Scientist: The target is a TIGR02453 family protein from Cytophagales, possibly just one domain of it.

Its sequence: MKKFLDQSTLDFVRDLRQNNQREWFEQNRSRYEAARQDFVSFLTTLLQGAAAFEPALEGQQPKDLMFRIYRDVRFSNDKRPYKDHICAYMADGGRKTINPGFYLHISPNDGSFLAGGVWMPPAPELKAIRQEIDYNYEELKALVNDPAFKKYYGGISGDKLKTTPKGYDSENPAIDLLRHKSWNVTYMLTDEVVTSDRLYDECLAAMKAVKPLNDFFLRPMKELKELKAEEI

The starting binder, a 74-residue minibinder: QMSKPELKMFENMMESHYEAREERLKEIEKELKKLRESGVNNEEKIKELEKEYKEAKKEFAERFKEFEEVLKQQ

Computed backbone of the complex, before any changes:
């Protein structure tokens, strides 16, 4: 069978968005469990395929990579109790790692996407990544301008400093990239693709296309981890 | 400025980082409890873990403030 995600999964998420209350969720919990299992089944297949180019994913379980449906409302003015999407983060070290990885987001109304990169690494890793960008700017430019990459992704986005990072010249050729605190790229998926037999191939190809960028960010992070291990 | 989808992703990623830190703090607390209750002199190891705990708490607080600042700008 070629179909990966059922329309009912998107229908549930759409209805949850429109009825984001505890009573409705409890009355529809069986729909949630079905949607969750649908996503688990897809992730199982996706992880097996991705292990060919990302061995760190081998043996990782979808249940440990998926985000909970409950929102953490401590950091937001939006107090709705449930996420209006189903999502997972696939990376070396699992969902809770600071490492670069692959984020998959399922949401109705053409709101699904796959993303790569790194999200607001801690200060030591951020410094190391900036040094990598500064030293290897031509390599980074070549990666994001590669036709294979550009087939899926636009430019690098993510939160940025308003000013020049300390230790760098405002005239630095890489200054726009150096200002970033997160470096992300995103490939949007239509509902048609999400509910089709093309979903696996689209996600796998998009993941493969961003792997070199993820490796670029991971390289300085691995070097930093090795240095810290020697000091201990 | 992050797009709406990017902001939702950012929030999930920050949630994961927060959970990892909370788990580490609880692991240290558990280890400290074990060492203190053992009845054996573990003073050096306890001091080492207490230092690690204090440092982790400080890092956690600083990172939480960084996440809040990013969200405020949205």

Where does it sit?

Colleague: Its first helix lies across target strands bearing Y89, Y103 and F113, among loops carrying W119, M120 and several basic residues. Its second helix reaches the target's F75 and M120. All structures and outcomes here are computed, so they are plausible but experimentally unverified.

Scientist: Each design mutates the best design so far, initially the starting binder. In the first helix, M13 rests against the target's Y89 and W119, and E23 forms a salt bridge with its K96. With M13L+E23I, is binding predicted to drop?

Colleague: No, it's predicted to stay level. Leucine keeps both aromatic contacts, and isoleucine still touches K96 without the charge pair. Another flexible hydrophobic side chain apparently serves at position 13.

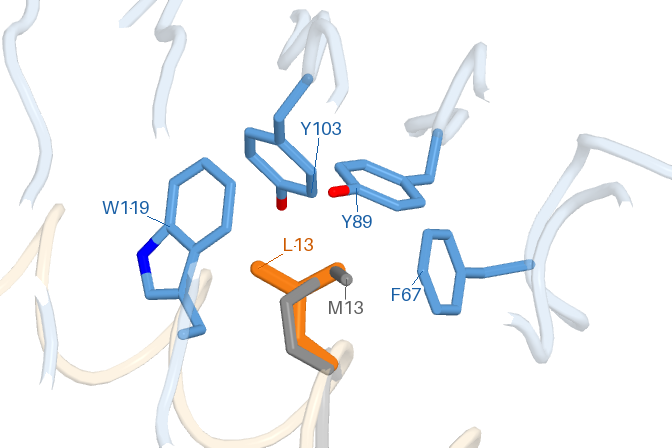
M13L near the target's Y89 and W119, with the old side chain gray, the new one orange and target residues blue. The close-ups each come from a single predicted structure, whose polar contacts are dashed; the text follows the consensus of the predictions, so the two can differ.

Scientist: In the second helix, E66 lies against the target's M120, and Q73 grazes its K162. Is E66S+Q73E worse at binding than the best design so far?

Colleague: No, they're predicted to be comparable. Serine trades M120 for a hydrogen bond to the target's K181, and E73 finds no lasting partner. These look like tolerant edge positions.

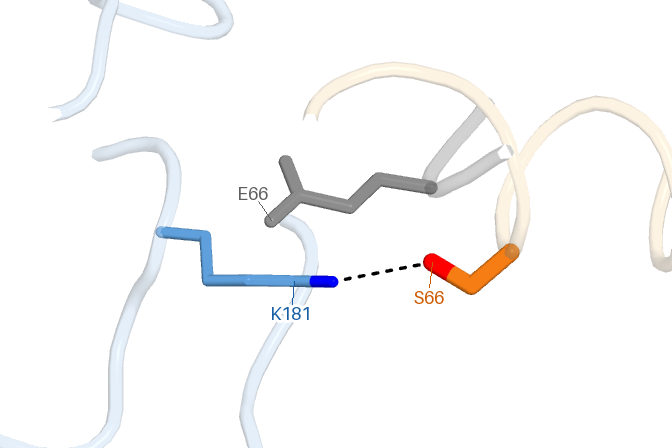
E66S by the target's K181, with the old binder overlaid on the new pose.

Scientist: M9 nestles among the target's Y103, F113, A115, W119 and N184, while R63 hydrogen-bonds to its M120 backbone and touches P122. What's the verdict on M9W+R63M?

Colleague: Neutral, with predicted binding about unchanged. Tryptophan reaches the target's Y89 and G116 but gives up F113 and W119, and M63 loses contact. The pocket seems to accommodate a large ring, though a gain and a loss could be cancelling.

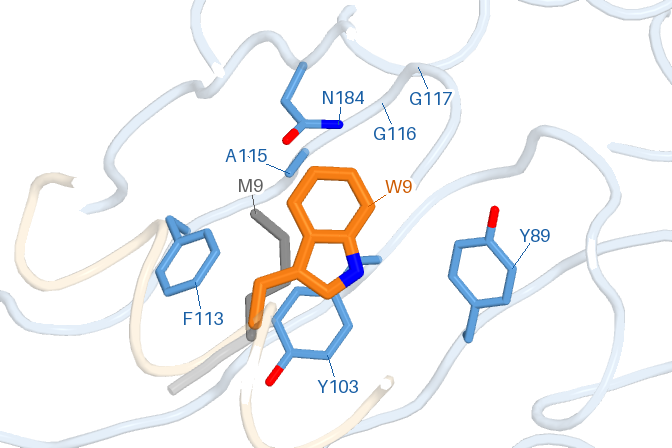
M9W among the target's Y89, Y103, F113 and A115.

Scientist: Back to M13, against the target's Y89 and W119, and E66, against its M120. Is M13P+E66D an upgrade?

Colleague: No, it's a large predicted downgrade, with no reliable binding arrangement emerging. Proline is the likelier cause: it lacks the backbone hydrogen a helix needs and could distort the middle of the binding helix.

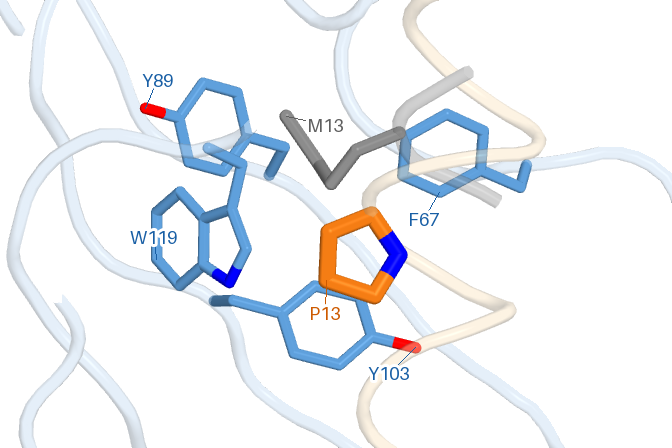
M13P near the target's Y89 and W119.

Scientist: E11 and E22 form salt bridges with the target's R71 and R74, respectively. Does E11K+E22D favour or disfavour binding?

Colleague: Neither, in the prediction. The binder shifts, K11 has no steady partner, and D22 keeps the R74 bridge while approaching the target's similarly charged D72. The R71 bridge appears dispensable.

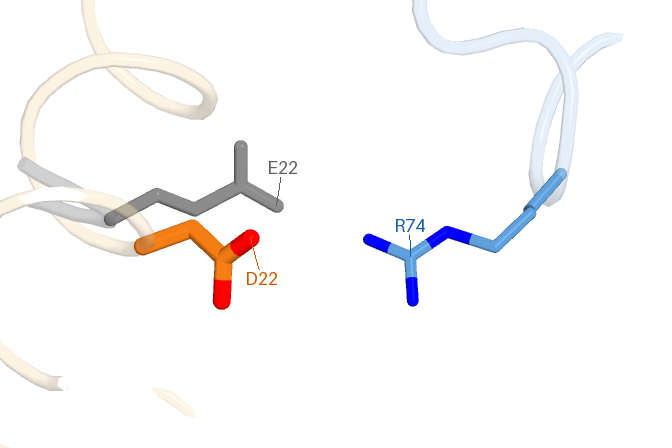
E22D and the target's R74, with the old binder overlaid on the new pose.

Scientist: Take M9, in the target's Y103 and F113 pocket, and E66, on its M120. Is complex formation favoured or disfavoured by M9Y+E66S?

Colleague: Neither; it's predicted to be about the same. Tyrosine keeps all of methionine's partners, while serine only brushes M120. Again an aromatic ring seems to fit without an evident benefit.

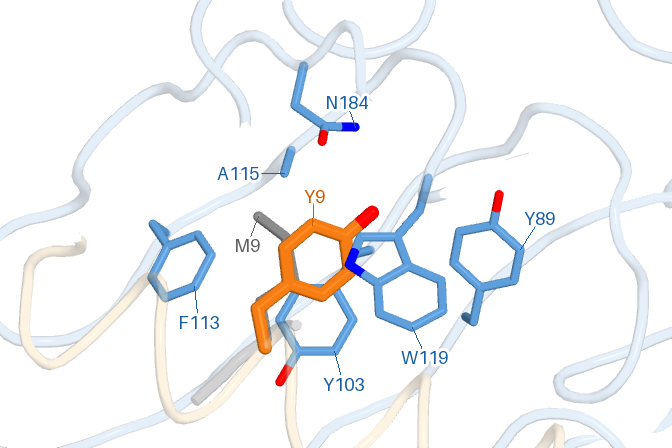
M9Y among the target's Y103, F113, W119 and N184.

Scientist: E11 pairs with the target's R71, and L71, in the binder's second helix, leans on the target's F75. Assume E11H+L71F were introduced. Is binding predicted to drop?

Colleague: Yes, it's predicted to drop. H11 loses the bridge, F71 touches the target's F75 and S76, and the binder shifts. Since losing that bridge was tolerated with lysine, the bulkier F71 is a suspect, though neither mutation is isolated.

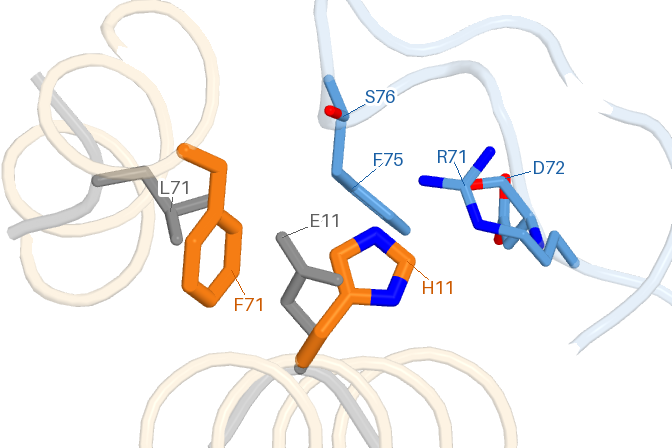
L71F and E11H near the target's R71, F75 and S76.

Scientist: P5 touches the target's F113, and E19 bridges to its R95 and K96. Does P5A+E19A bind worse than the best design so far?

Colleague: No, the predictions are comparable. A5 still touches F113. A19 hardly reaches K96, but the binder's A20 now rests against it. Those salt bridges may contribute little, as is common where water competes for charges.

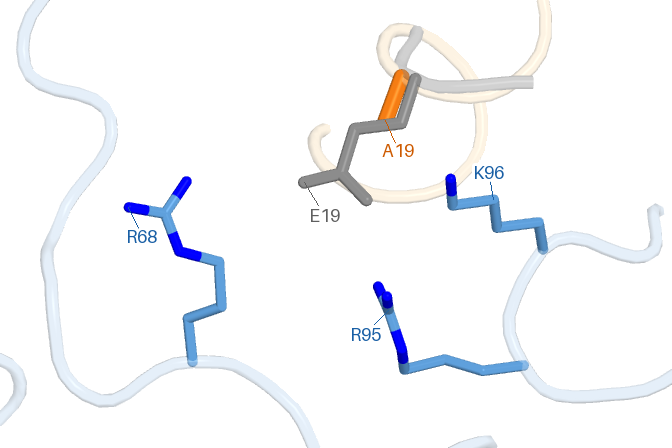
E19A near the target's R68, R95 and K96.

Scientist: Y18 lies against the target's R74 and F75, while I28 has no steady target contact. What's the verdict on Y18E+I28L?

Colleague: Favourable: predicted binding improves, and this becomes the best design so far, with both mutations carried forward. E18 still touches F75, L28 stays off the interface, and the binder's F64 now meets R74. An acid may suit this arginine-bearing loop, but E18 forms no salt bridge here, and L28 could act through the fold.

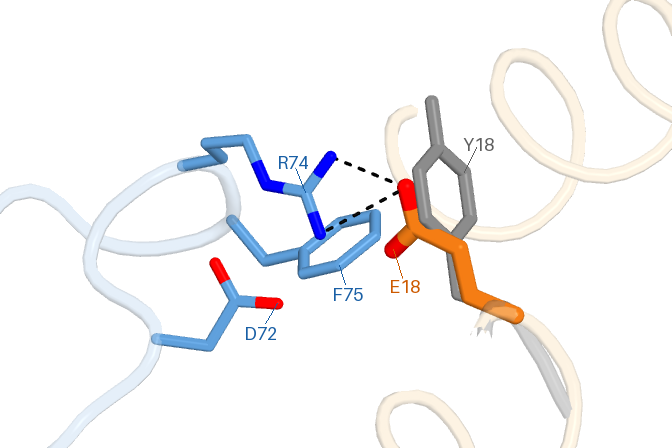
Y18E near the target's D72, R74 and F75.

Scientist: The binder's H17 hydrogen-bonds to the target's T97 backbone and touches I98. R21 has no steady partner. Is H17V+R21L an upgrade?

Colleague: No, it's a predicted downgrade. Neither new side chain holds a target contact, and the binder's E22 and F64 lose R74. Valine is shorter, cannot make that side-chain hydrogen bond and suits helices poorly, which could explain the decline.

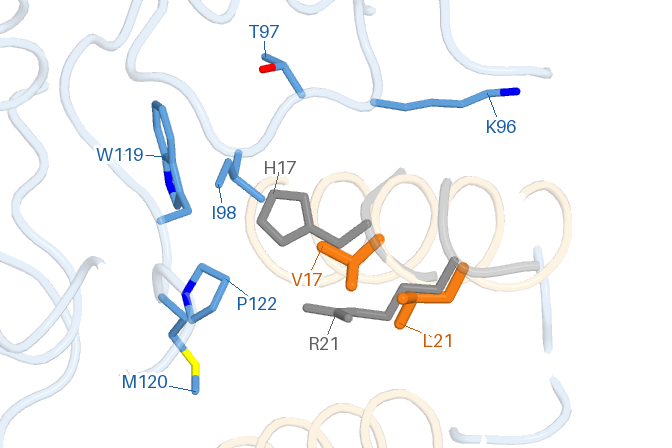
H17V and R21L near the target's T97 and I98.

Scientist: E15 pairs with the target's K83, and E66 now only skims its M120. Does E15R+E66F favour or disfavour binding?

Colleague: It strongly disfavours predicted binding. The binder shifts, R15 merely grazes the target's F75, and F66 meets its M120, D159 and K181. Putting a positive charge near K83 is a plausible cause, though the new ring could also displace the binder.

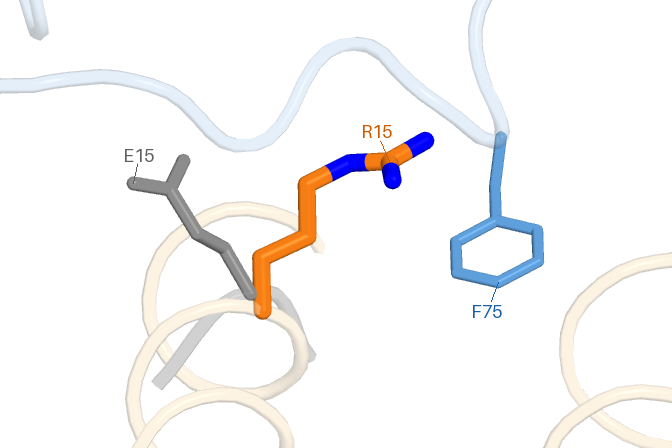
E15R near the target's F75, with the old binder overlaid on the new pose.

Scientist: M9 sits against the target's Y103, F113, A115 and W119, and E19 bridges to its R95 and K96. Is complex formation favoured or disfavoured by M9Y+E19D?

Colleague: Disfavoured, in the prediction. Y9 adds a hydrogen bond to the target's N184, and D19 bridges to its R68 and R95, but the binder's H17 slips off I98. Designs with Y9 or A19 held level earlier, so aspartate's poor fit in helices may matter. The contacts alone don't settle it.

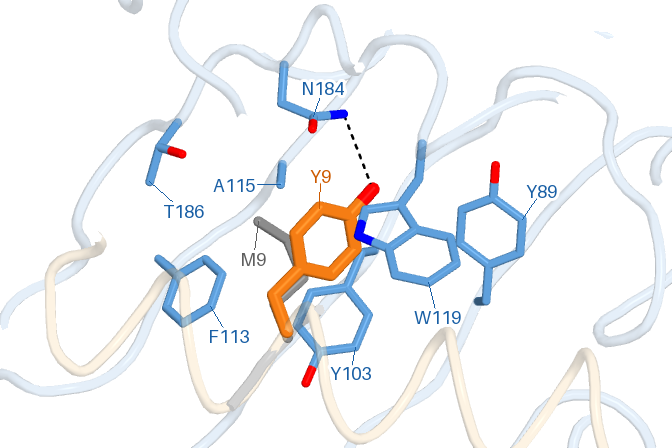
M9Y among the target's Y103, F113, W119 and N184.

Scientist: N12 hydrogen-bonds to the target's H85 and Y103 and touches its F67 and K83. E15 pairs with that K83. With N12Y+E15D, is binding predicted to drop?

Colleague: Yes, it's predicted to drop sharply. The binder shifts, Y12 lies against the target's H85 and H105 without the hydrogen bonds, and D15 loses contact. Tyrosine is probably too big for this polar niche, and aspartate may be too short to reach K83.

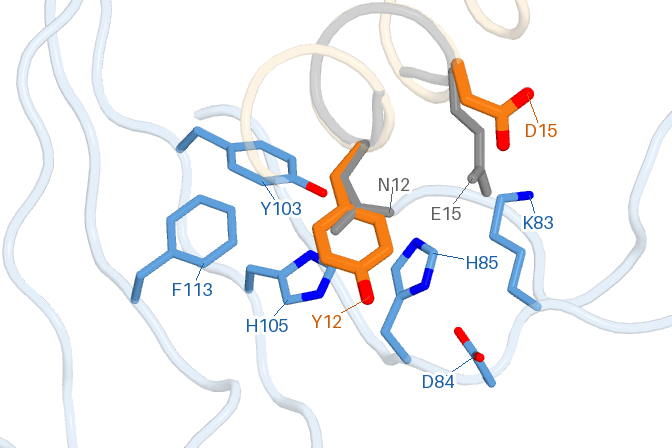
N12Y and E15D near the target's K83, H85 and Y103, with the old binder overlaid on the new pose.

Scientist: K8 bridges to the target's D84, touches its H85 and H105, and sits near its positive R17. R63 bonds to the target's M120 backbone. Is K8N+R63L worse than the best design so far?

Colleague: Yes, predicted binding is worse. N8 keeps only H85, and L63 has no steady contact. Shedding polar contacts on both helices may add up, although an earlier design tolerated methionine at 63.

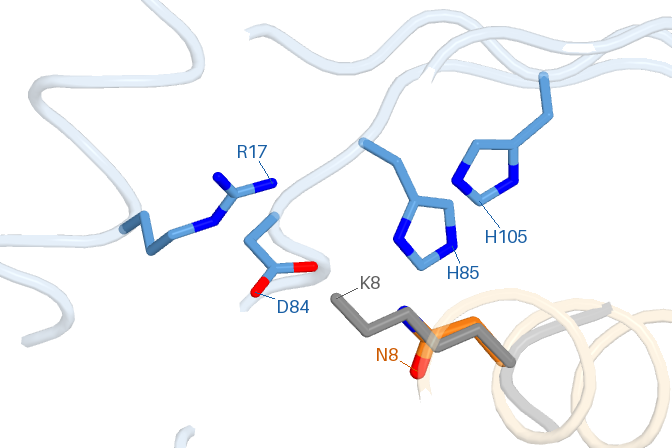
K8N near the target's R17, D84, H85 and H105.

Scientist: Again K8, paired with the target's D84, and now F10, against its M120. What's the verdict on K8F+F10Y?

Colleague: Unfavourable, with weaker predicted binding. F8 keeps the target's H85 and H105 but loses the bridge, and Y10 touches its M120 and D159. The binder's V70 comes off M120. Either a ring in polar surroundings or the added hydroxyl could be responsible.

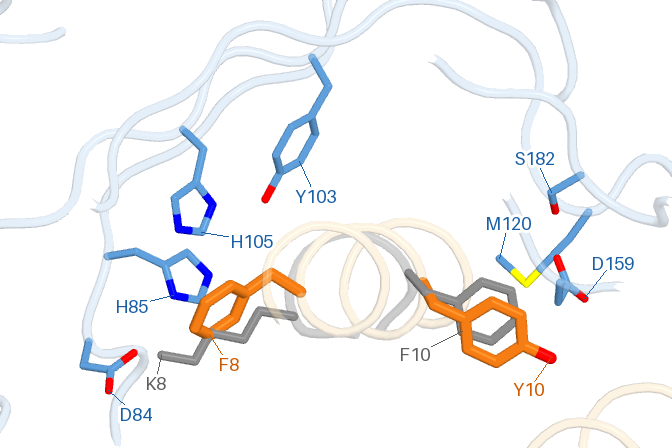
K8F and F10Y near the target's D84, H85, M120 and D159.

Scientist: S16 hydrogen-bonds to the target's R95 and touches K96. The binder's F67 lies against the target's F75 and M120. Is S16G+F67Y an upgrade?

Colleague: Yes, it's a predicted upgrade and the new best design so far, so both mutations stay. G16 only brushes the target's F67, R95 and K96. Y67 keeps F75, the binder's E68 joins it there, and N12 gains a hydrogen bond to the target's K83. Removing a side chain might let the helix settle more comfortably, but the contacts don't clearly explain the gain.

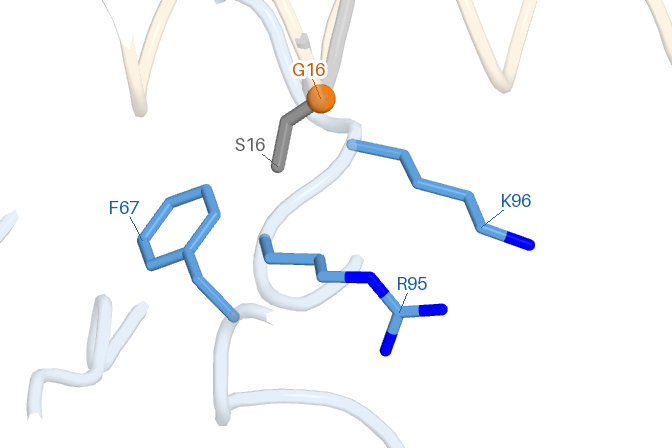
S16G near the target's F67, R95 and K96.

Scientist: K8 still bridges to the target's D84 near its R17, and V70 touches its D159. Does K8D+V70F favour or disfavour binding?

Colleague: Neither, by prediction. D8 keeps H85 but faces D84's like charge, while F70 adds the target's M120. That packing may offset a loss, or the D84 bridge may matter little, so its absence needn't explain the earlier declines.

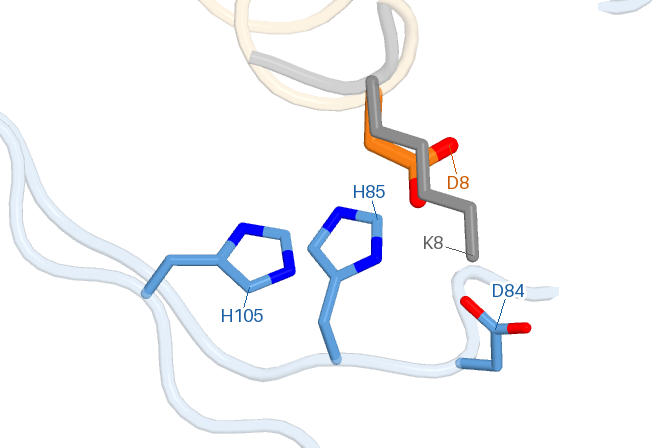
K8D near the target's D84, H85 and H105.

Scientist: Which design is best overall, and what does this target want?

Colleague: The best carries S16G+Y18E+I28L+F67Y and is predicted to bind better than the start, with a confidently modelled interface.

Its sequence: QMSKPELKMFENMMEGHEEAREERLKELEKELKKLRESGVNNEEKIKELEKEYKEAKKEFAERFKEYEEVLKQQ

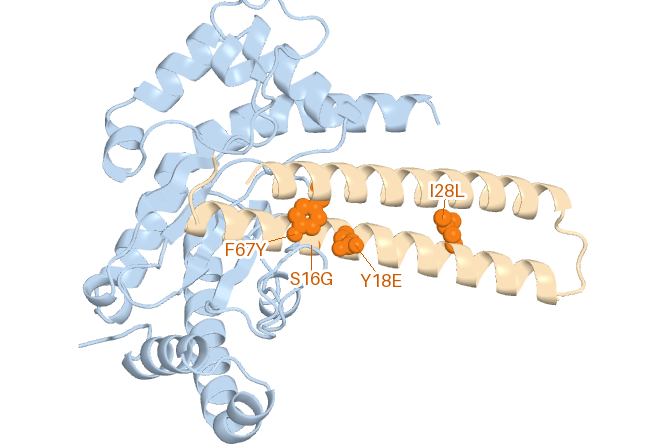
The final complex, with the target pale blue, the binder pale orange and side chains that differ from the start as orange spheres.

Colleague: The predictions favour an unbroken first helix with hydrophobic residues at 9, 10, 13 and 14, covering the target's aromatic patch and M120. Position 9 can take large rings, and 13 accepts leucine.

Around that core, they favour keeping N12's hydrogen bonds to the target's K83, H85 and Y103, H17's bond to its T97 backbone, and glutamate at 15 for its R68 and K83. In the final design, E18 also pairs with the target's R74. Glycine at 16 and tyrosine at 67 work as a pair, with the second helix covering the target's F75. The charges at 11, 19 and 23 look negotiable.

Avoid proline at 13, bulk at 12, and reversing or shortening E15, and be wary of valine at 17 and phenylalanine at 71. Because the mutations came in pairs, each of these preferences remains an inference.